Scientist: A lone tryptophan sits between a leucine and an aspartate in our target, an EVE domain-containing protein from Chlorobiales. The target sequence is: MNFFLLKTEPDDYNIDALARDGETLWDGVENALALKHLRAVKKGDKCFIYHTGKEKRIVGLAEAVADASNEKDATCQLKFLEKFATPLSLAEMKNIDVFQAFELLRLPRLSVMPVPAAIVQEILKRVR

The starting minibinder, 76 residues long, is: FNIEEVDPDLFEEAYEIMTREPPSLTAYRVGRRLGRALAEAAGMSPEEAAEEAYRNAKSERERILARLLLDYIRSQ

The two are predicted to dock like this:
């Protein structure tokens, strides 16, 4: 089981909409590296939901209910798992050593990325 | 005004995407774009413009899309 982080503009689609819908199709990814990462998502993998724009914080968790499509325009069906009581902001992560190598900090325009196990544990410790 | 006449290409895109099931991120994004386009054309809020578009619908497709847009706007 692997973890990913997925970015969304909260004015377009946010964690509350995902919670209300229960499931959604994560589509519309265009960047080549983001698509490569999305195609790597397997059934049962977990996905952190990150709100971009003015919020800039990790807000919740979803689960892949099937393998991502292995096509040029990859998509993944996700179900809502959890809205975090204490979202973790980008500003907070920038001040914590373990996050310095995290692609979220290093590649600001990347919208889909894997999350290494050490970083997963640090996120979960802080958002719960 | 009429929802299709504001931007016929956006109307077709929005109809094809927003009527699909299950819901997707692209449906929410195109709904936002459509609501903004209607609001700007009408000089109204997005909700007011969608209500007017619903009342002025001349086809079943226009009525369906205006209803979906209203539902989206009101859910936010």
């Amino acid at each position: 089981m692997n973890f990913f982080l997925l970015k969304t503009e909260p004015d377009d689609y946010n964690i509350d909409a995902l919670a209300r819908d229960g499931e959604t199709l994560w589509d519309g990814v265009e960047n080549a590296l983001a698509l490569k990462h999305l195609r790597a998502v397997k059934k049962g993998d977990k996905c952190f939901i990150y709100h971009t724009g003015k919020e800039k914080r990790i807000v919740g968790l979803a689960e892949a209910v099937a393998d991502a499509s292995n096509e040029k325009d990859a998509t993944c069906q996700l179900k809502f798992l959890e809205k975090f009581a204490t979202p973790l902001s980008l500003a907070e992560m920038k001040n914590i050593d373990v996050f310095q190598a995290f692609e979220l900090l290093r590649l600001p325009r990347l919208s889909v990325m894997p999350v290494p196990a050490a970083i997963v544990q640090e996120i979960l410790k802080r958002v719960r | 005004f009429n929802i299709e006449e504001v931007d016929p290409d956006l109307f077709e895109e929005a109809y094809e995407i927003m009527t699909r099931e299950p819901p997707s991120l692209t449906a929410y994004r195109v709904g936002r774009r459509l609501g903004r386009a209607l609001a700007e054309a009408a000089g109204m809020s997005p909700e007011e413009a969608a209500e007017e578009a619903y009342r002025n619908a001349k086809s079943e497709r226009e009525r369906i899309l205006a209803r979906l847009l209203l539902d989206y706007i009101r859910s936010q």

Colleague: Every structure and outcome here is computed, with each verdict resting on a predicted interface rather than an assay. The starting design has no reliable placement on the target, and it serves as the first running best.

Scientist: What does Y28I, in the binder's second helix, do to binding?

Colleague: It weakens predicted binding and is dropped. Isoleucine removes an aromatic ring and a hydroxyl, but neither design is placed reliably enough for contacts to explain the loss.

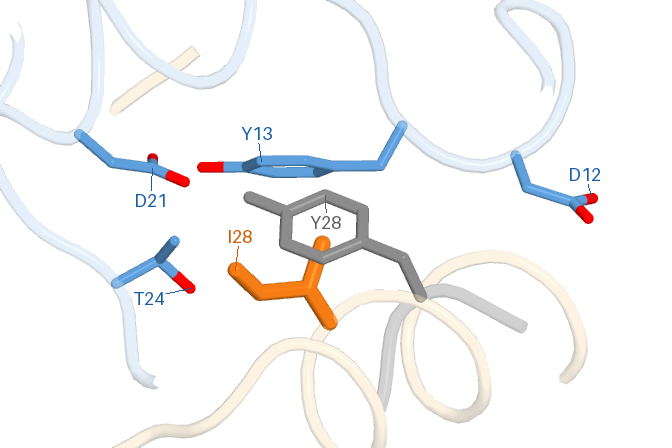
Y28I with target Asp12, Tyr13, Asp21 and Thr24, showing the old side chain in gray, the new in orange and the target's residues in blue. Each close-up shows one of several predicted models, with close polar atoms joined by dashes; the text goes by what most predictions agree on, which may be fewer bonds.

Scientist: Would T26S with R32E, in the same helix, help or hurt?

Colleague: Hurt, by the prediction, so neither is kept. This mutant trims a methyl group and reverses a charge, but its placement is uncertain and the two effects can't be separated.

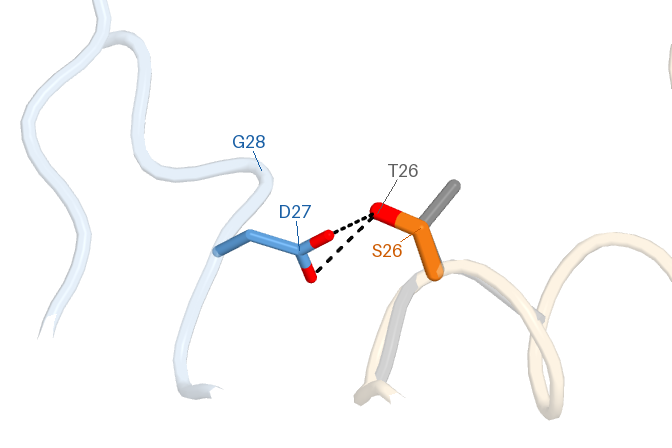
T26S with target Asp27 and Gly28.

Scientist: Is binding impaired by S24A, in the loop before that helix, together with Q76E at the binder's tail?

Colleague: Yes, predicted binding is impaired, and the starting design stays. There are still no dependable contacts to say why.

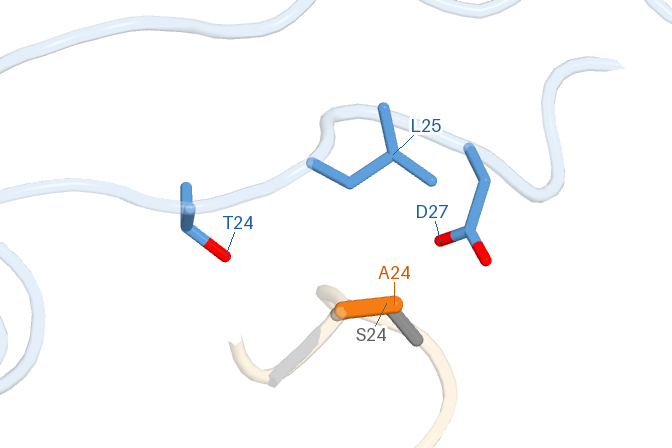
S24A with target Thr24, Leu25 and Asp27.

Scientist: Does P23R, in the same loop, retain, exceed or fall short of the binding of the running best?

Colleague: It is predicted to exceed it, and becomes the running best. The binder now settles into a defined position, with Arg23 making a backbone hydrogen bond to target Thr24 and pairing backbone to backbone with target Leu25. Proline restricts the chain and lacks an amide hydrogen, so replacing it may let the loop align with the target's strand.

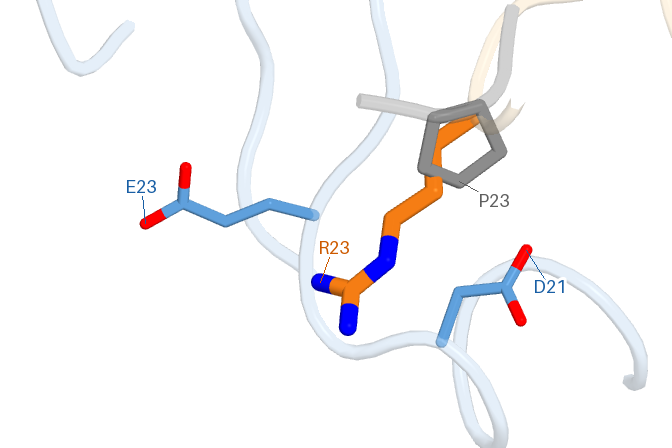
P23R with target Asp21 and Glu23.

Scientist: What do L25F, Y28N and R32L do together in the second helix?

Colleague: Binder Leu25 rests against target Tyr13 and Trp26, with backbone hydrogen bonds to target Leu25 and Asp27. Binder Tyr28 lies against target Tyr13 and Ala17 and hydrogen-bonds to Asp21. Binder Arg32 touches target Asp11, bonds to its backbone and forms a salt bridge with Asp12. Replacing all three greatly weakens predicted binding, and the mutant is discarded. It has no settled position, probably because packing and polar contacts are disturbed together.

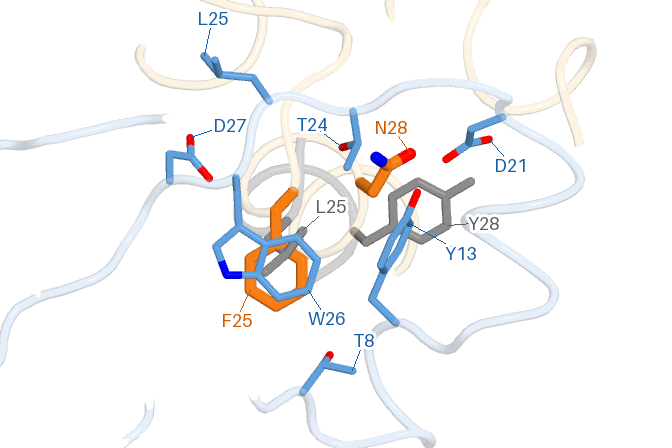
L25F and Y28N with target Thr8, Tyr13, Asp21, Thr24, Leu25, Trp26 and Asp27.

Scientist: Would L25Q alone help or hurt, replacing the leucine that meets target Tyr13 and Trp26?

Colleague: It is predicted to hurt, so leucine stays. The placement becomes uncertain, and a polar amide is probably a poor partner for those two aromatic rings.

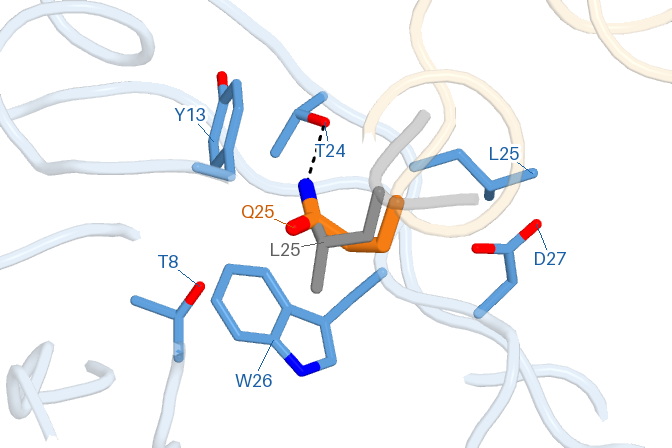
L25Q with target Thr8, Tyr13, Thr24, Leu25, Trp26 and Asp27.

Scientist: Binder Gly31 in the second helix and Tyr54 in the third have no lasting contact with the target. Is binding impaired by G31A with Y54E?

Colleague: Not at all; predicted binding is enhanced, and both carry forward. The new residues make no steady contact either. Alanine favors a helix more than glycine does and may stabilize the binder, but neither mutation is isolated.

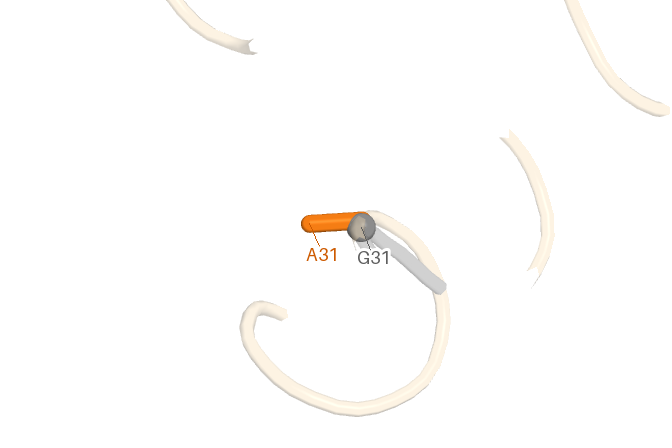
G31A, with no target residue near enough to draw.

Scientist: Binder Ser24 only grazes target Thr24, Leu25 and Asp27. How does S24P compare with the running best?

Colleague: It falls far short in the prediction and is dropped. Proline grazes the same residues, but binder Arg23 loses its backbone hydrogen bond to target Thr24, and binder Tyr28 loses contact with target Ala17. The rigid ring may distort the loop and shift its neighbors.

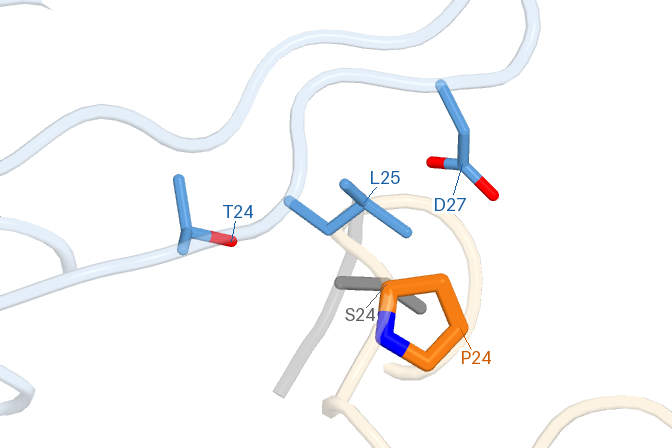
S24P with target Thr24, Leu25 and Asp27.

Scientist: What does L25F do by itself, where the binder's leucine lies against target Tyr13 and Trp26?

Colleague: It sharply weakens predicted binding, so leucine remains. No reliable placement survives. Phenylalanine is hydrophobic too, so together with the glutamine result, this suggests that the spot needs leucine's size and shape as well as its greasiness.

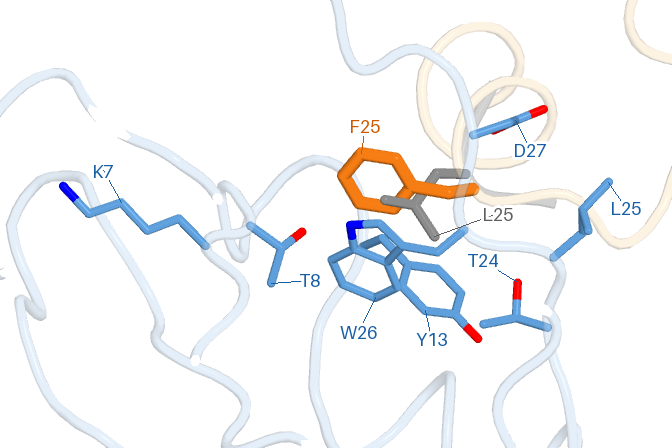
L25F with target Lys7, Thr8, Tyr13, Thr24, Leu25, Trp26 and Asp27.

Scientist: Would T26Q, R29D and Q76L together help or hurt?

Colleague: In the second helix, binder Thr26 touches target Asp27 and holds it through backbone and side-chain hydrogen bonds, while binder Arg29 leans on target Asp12. The binder's terminal Gln76 just brushes target Arg20. The mutations are predicted to hurt badly, and none is kept. The placement becomes uncertain. Aspartate near target Asp12 may be repelled, and glutamine may be too long to bond as threonine does, though the blame can't be apportioned.

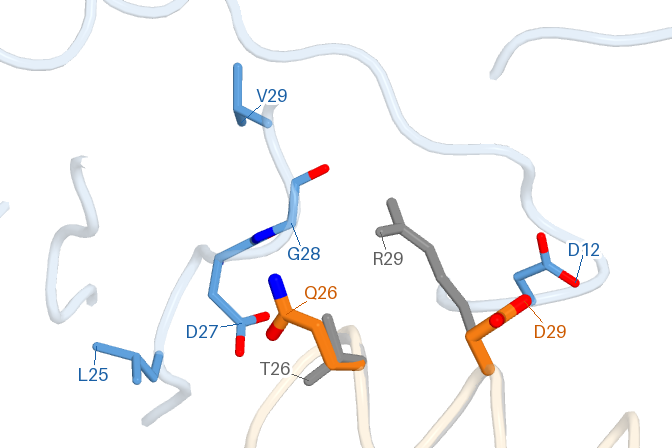
T26Q and R29D, laid onto the earlier design's pose, with target Asp12, Leu25, Asp27, Gly28 and Val29.

Scientist: Is binding impaired by T26S, L38I and S75R?

Colleague: Binder Thr26 holds target Asp27, binder Leu38 in the second helix has no steady target contact, and binder Ser75 in the fourth makes a backbone hydrogen bond to target Arg20. Predicted binding is enhanced, and all three mutations join the running best.

Ser26 keeps both hydrogen bonds to Asp27 without threonine's packing, and Ile38 stays off the interface. Arg75 keeps the backbone bond and adds a salt bridge with target Asp21. That bridge may outweigh both the like charge of nearby Arg20 and the loss of a hydrogen bond from binder Tyr28 to Arg20, but this mutant doesn't isolate it.

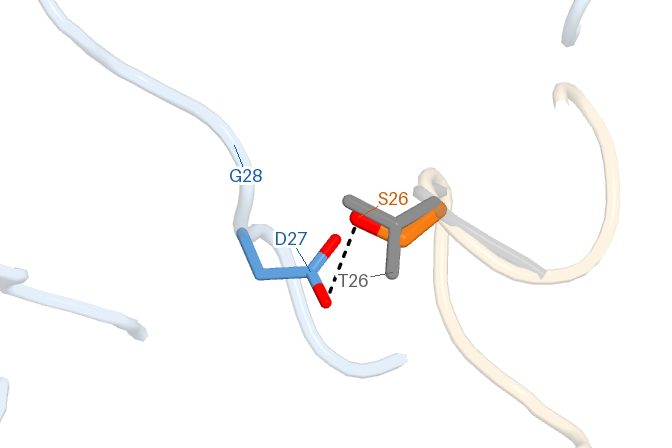
T26S with target Asp27 and Gly28.

Scientist: The binder's own Arg20, in its first helix, has no regular target partner. Does R20K retain, exceed or fall short of the running best's binding?

Colleague: It roughly retains it in the prediction, so the running best is unchanged. Lysine also finds no partner and keeps the charge, which probably explains the similar result.

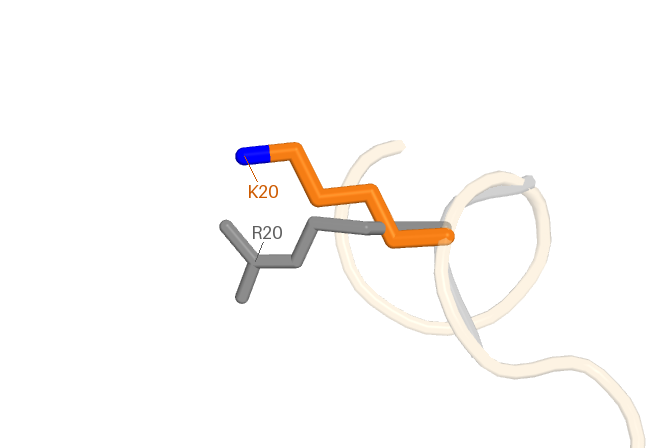
R20K, with no target residue near enough to draw.

Scientist: What do R23K, G35A and I38L do to binding?

Colleague: Binder Arg23 currently touches target Asp21, hydrogen-bonds to its backbone and pairs with the backbone of target Leu25. Binder Gly35 and Ile38, in the second helix, make no steady target contact. The mutations strengthen predicted binding and all carry forward, restoring Leu38.

Lys23 still touches Asp21 and pairs with target Leu25, but trades the hydrogen bond to Asp21 for a backbone one to target Thr24. Ala35 and Leu38 stay off the interface. A better-seated loop or a firmer helix could each contribute.

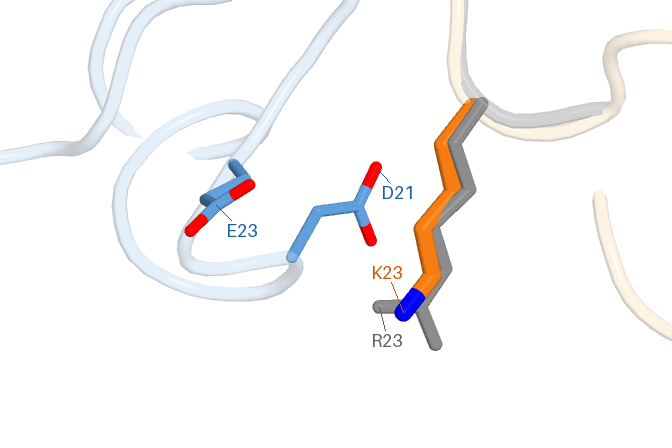
R23K with target Asp21 and Glu23.

Scientist: Would S24L, S26V and R75L help or hurt?

Colleague: Binder Ser24 now rests on target Leu25, binder Ser26 bonds to target Asp27, and binder Arg75 engages target Arg20 and Asp21. The mutations are predicted to hurt greatly and are discarded. The mutant has no dependable placement. Its hydrocarbon side chains can't supply the hydrogen bond to Asp27 or the salt bridge with Asp21, which plausibly contributes.

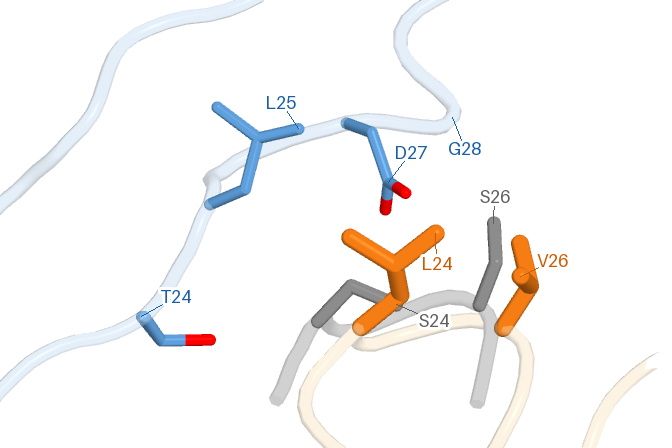
S24L and S26V with target Thr24, Leu25, Asp27 and Gly28.

Scientist: Is binding impaired by S24I alone, replacing the serine that rests on target Leu25?

Colleague: Yes, severely in the prediction, so serine stays. The placement is again uncertain. A branched side chain may crowd the loop, but since alanine also fares worse in a double mutant, serine's hydroxyl may matter as well as its size.

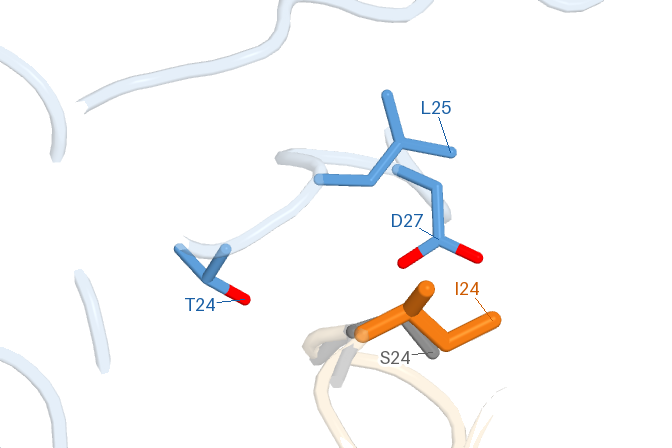
S24I with target Thr24, Leu25 and Asp27.

Scientist: Binder Glu21, in the same loop, also lies against target Leu25. How does E21N compare with the running best?

Colleague: Its predicted binding exceeds it, and the mutation is kept. Asn21 only skims target Leu25, but binder Ser24 gains a hydrogen bond to target Asp27 and binder Leu25 gains contact with target Thr24. Binder Lys23 loses its backbone pairing with target Leu25. The shorter, neutral side chain may let the loop resettle on this acidic surface.

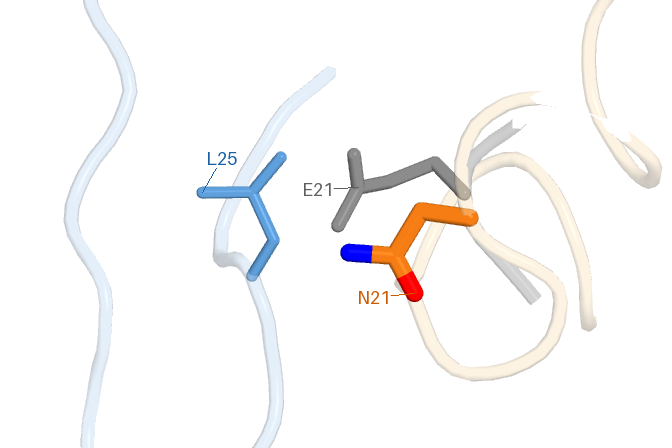
E21N with target Leu25.

Scientist: Binder Arg75 has a backbone bond to the like-charged target Arg20 and a salt bridge with target Asp21. What does R75Y do?

Colleague: It greatly weakens predicted binding and is dropped. Tyrosine lies against Arg20 but makes neither the bond nor the bridge. Elsewhere, binder Ser24 lets go of target Asp27 and binder Leu25 of target Thr24, while binder Lys23 regains its pairing with target Leu25. Arginine's polar contacts seem worth more than relief from the like charge.

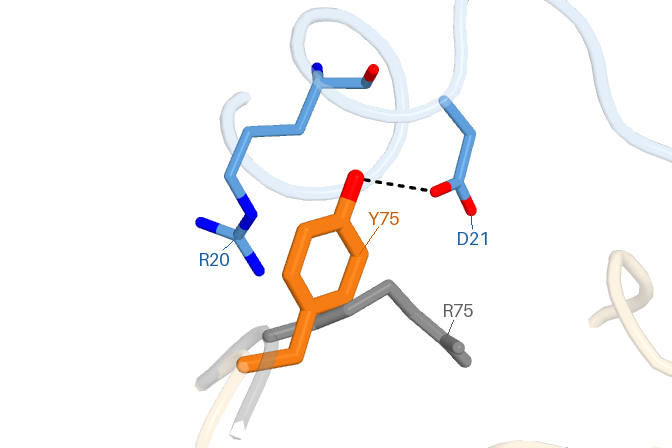
R75Y with target Arg20 and Asp21.

Scientist: Which design is best overall?

Colleague: The one carrying E21N, P23K, T26S, G31A, G35A, Y54E and S75R relative to the start. It is predicted to bind far better than the starting design, with a confidently modelled interface. Its sequence is: FNIEEVDPDLFEEAYEIMTRNPKSLSAYRVARRLARALAEAAGMSPEEAAEEAERNAKSERERILARLLLDYIRRQ

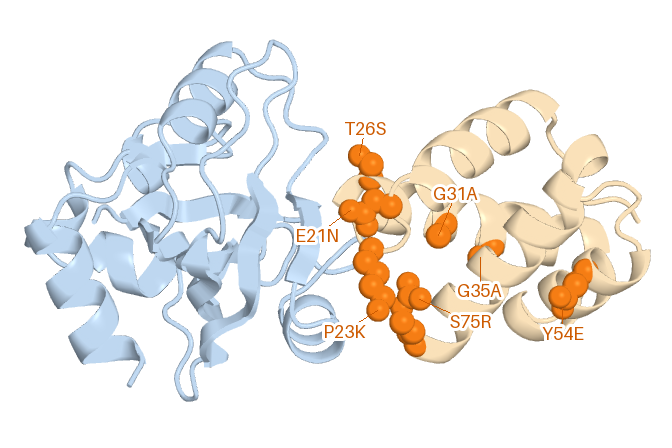
The whole final complex, with the target pale blue, the binder pale orange and side chains that differ from the start as orange spheres.

Scientist: So what does this target want from a binder?

Colleague: The predictions favor a fitted hydrophobic center surrounded by polar contacts. At the center, binder Leu25 meets target Tyr13, Thr24 and Trp26 and bonds to the strand's backbone, while binder Tyr28 covers target Tyr13 and Ala17 and bonds to Asp21. Alongside, they favor lysine or arginine at binder position 23, and small hydroxyl side chains at 24 and 26 for target Asp27. Binder arginines suit the other aspartates, with Arg29 and Arg32 at the target's Asp11 and Asp12 patch and Arg75 at its Asp21.

They disfavor proline at binder position 23 or 24, isoleucine at 24 or 28, phenylalanine or glutamine at 25, and tyrosine at 75. Acidic residues at 29 and 32 also look unfavorable, though that evidence comes only from combined mutations.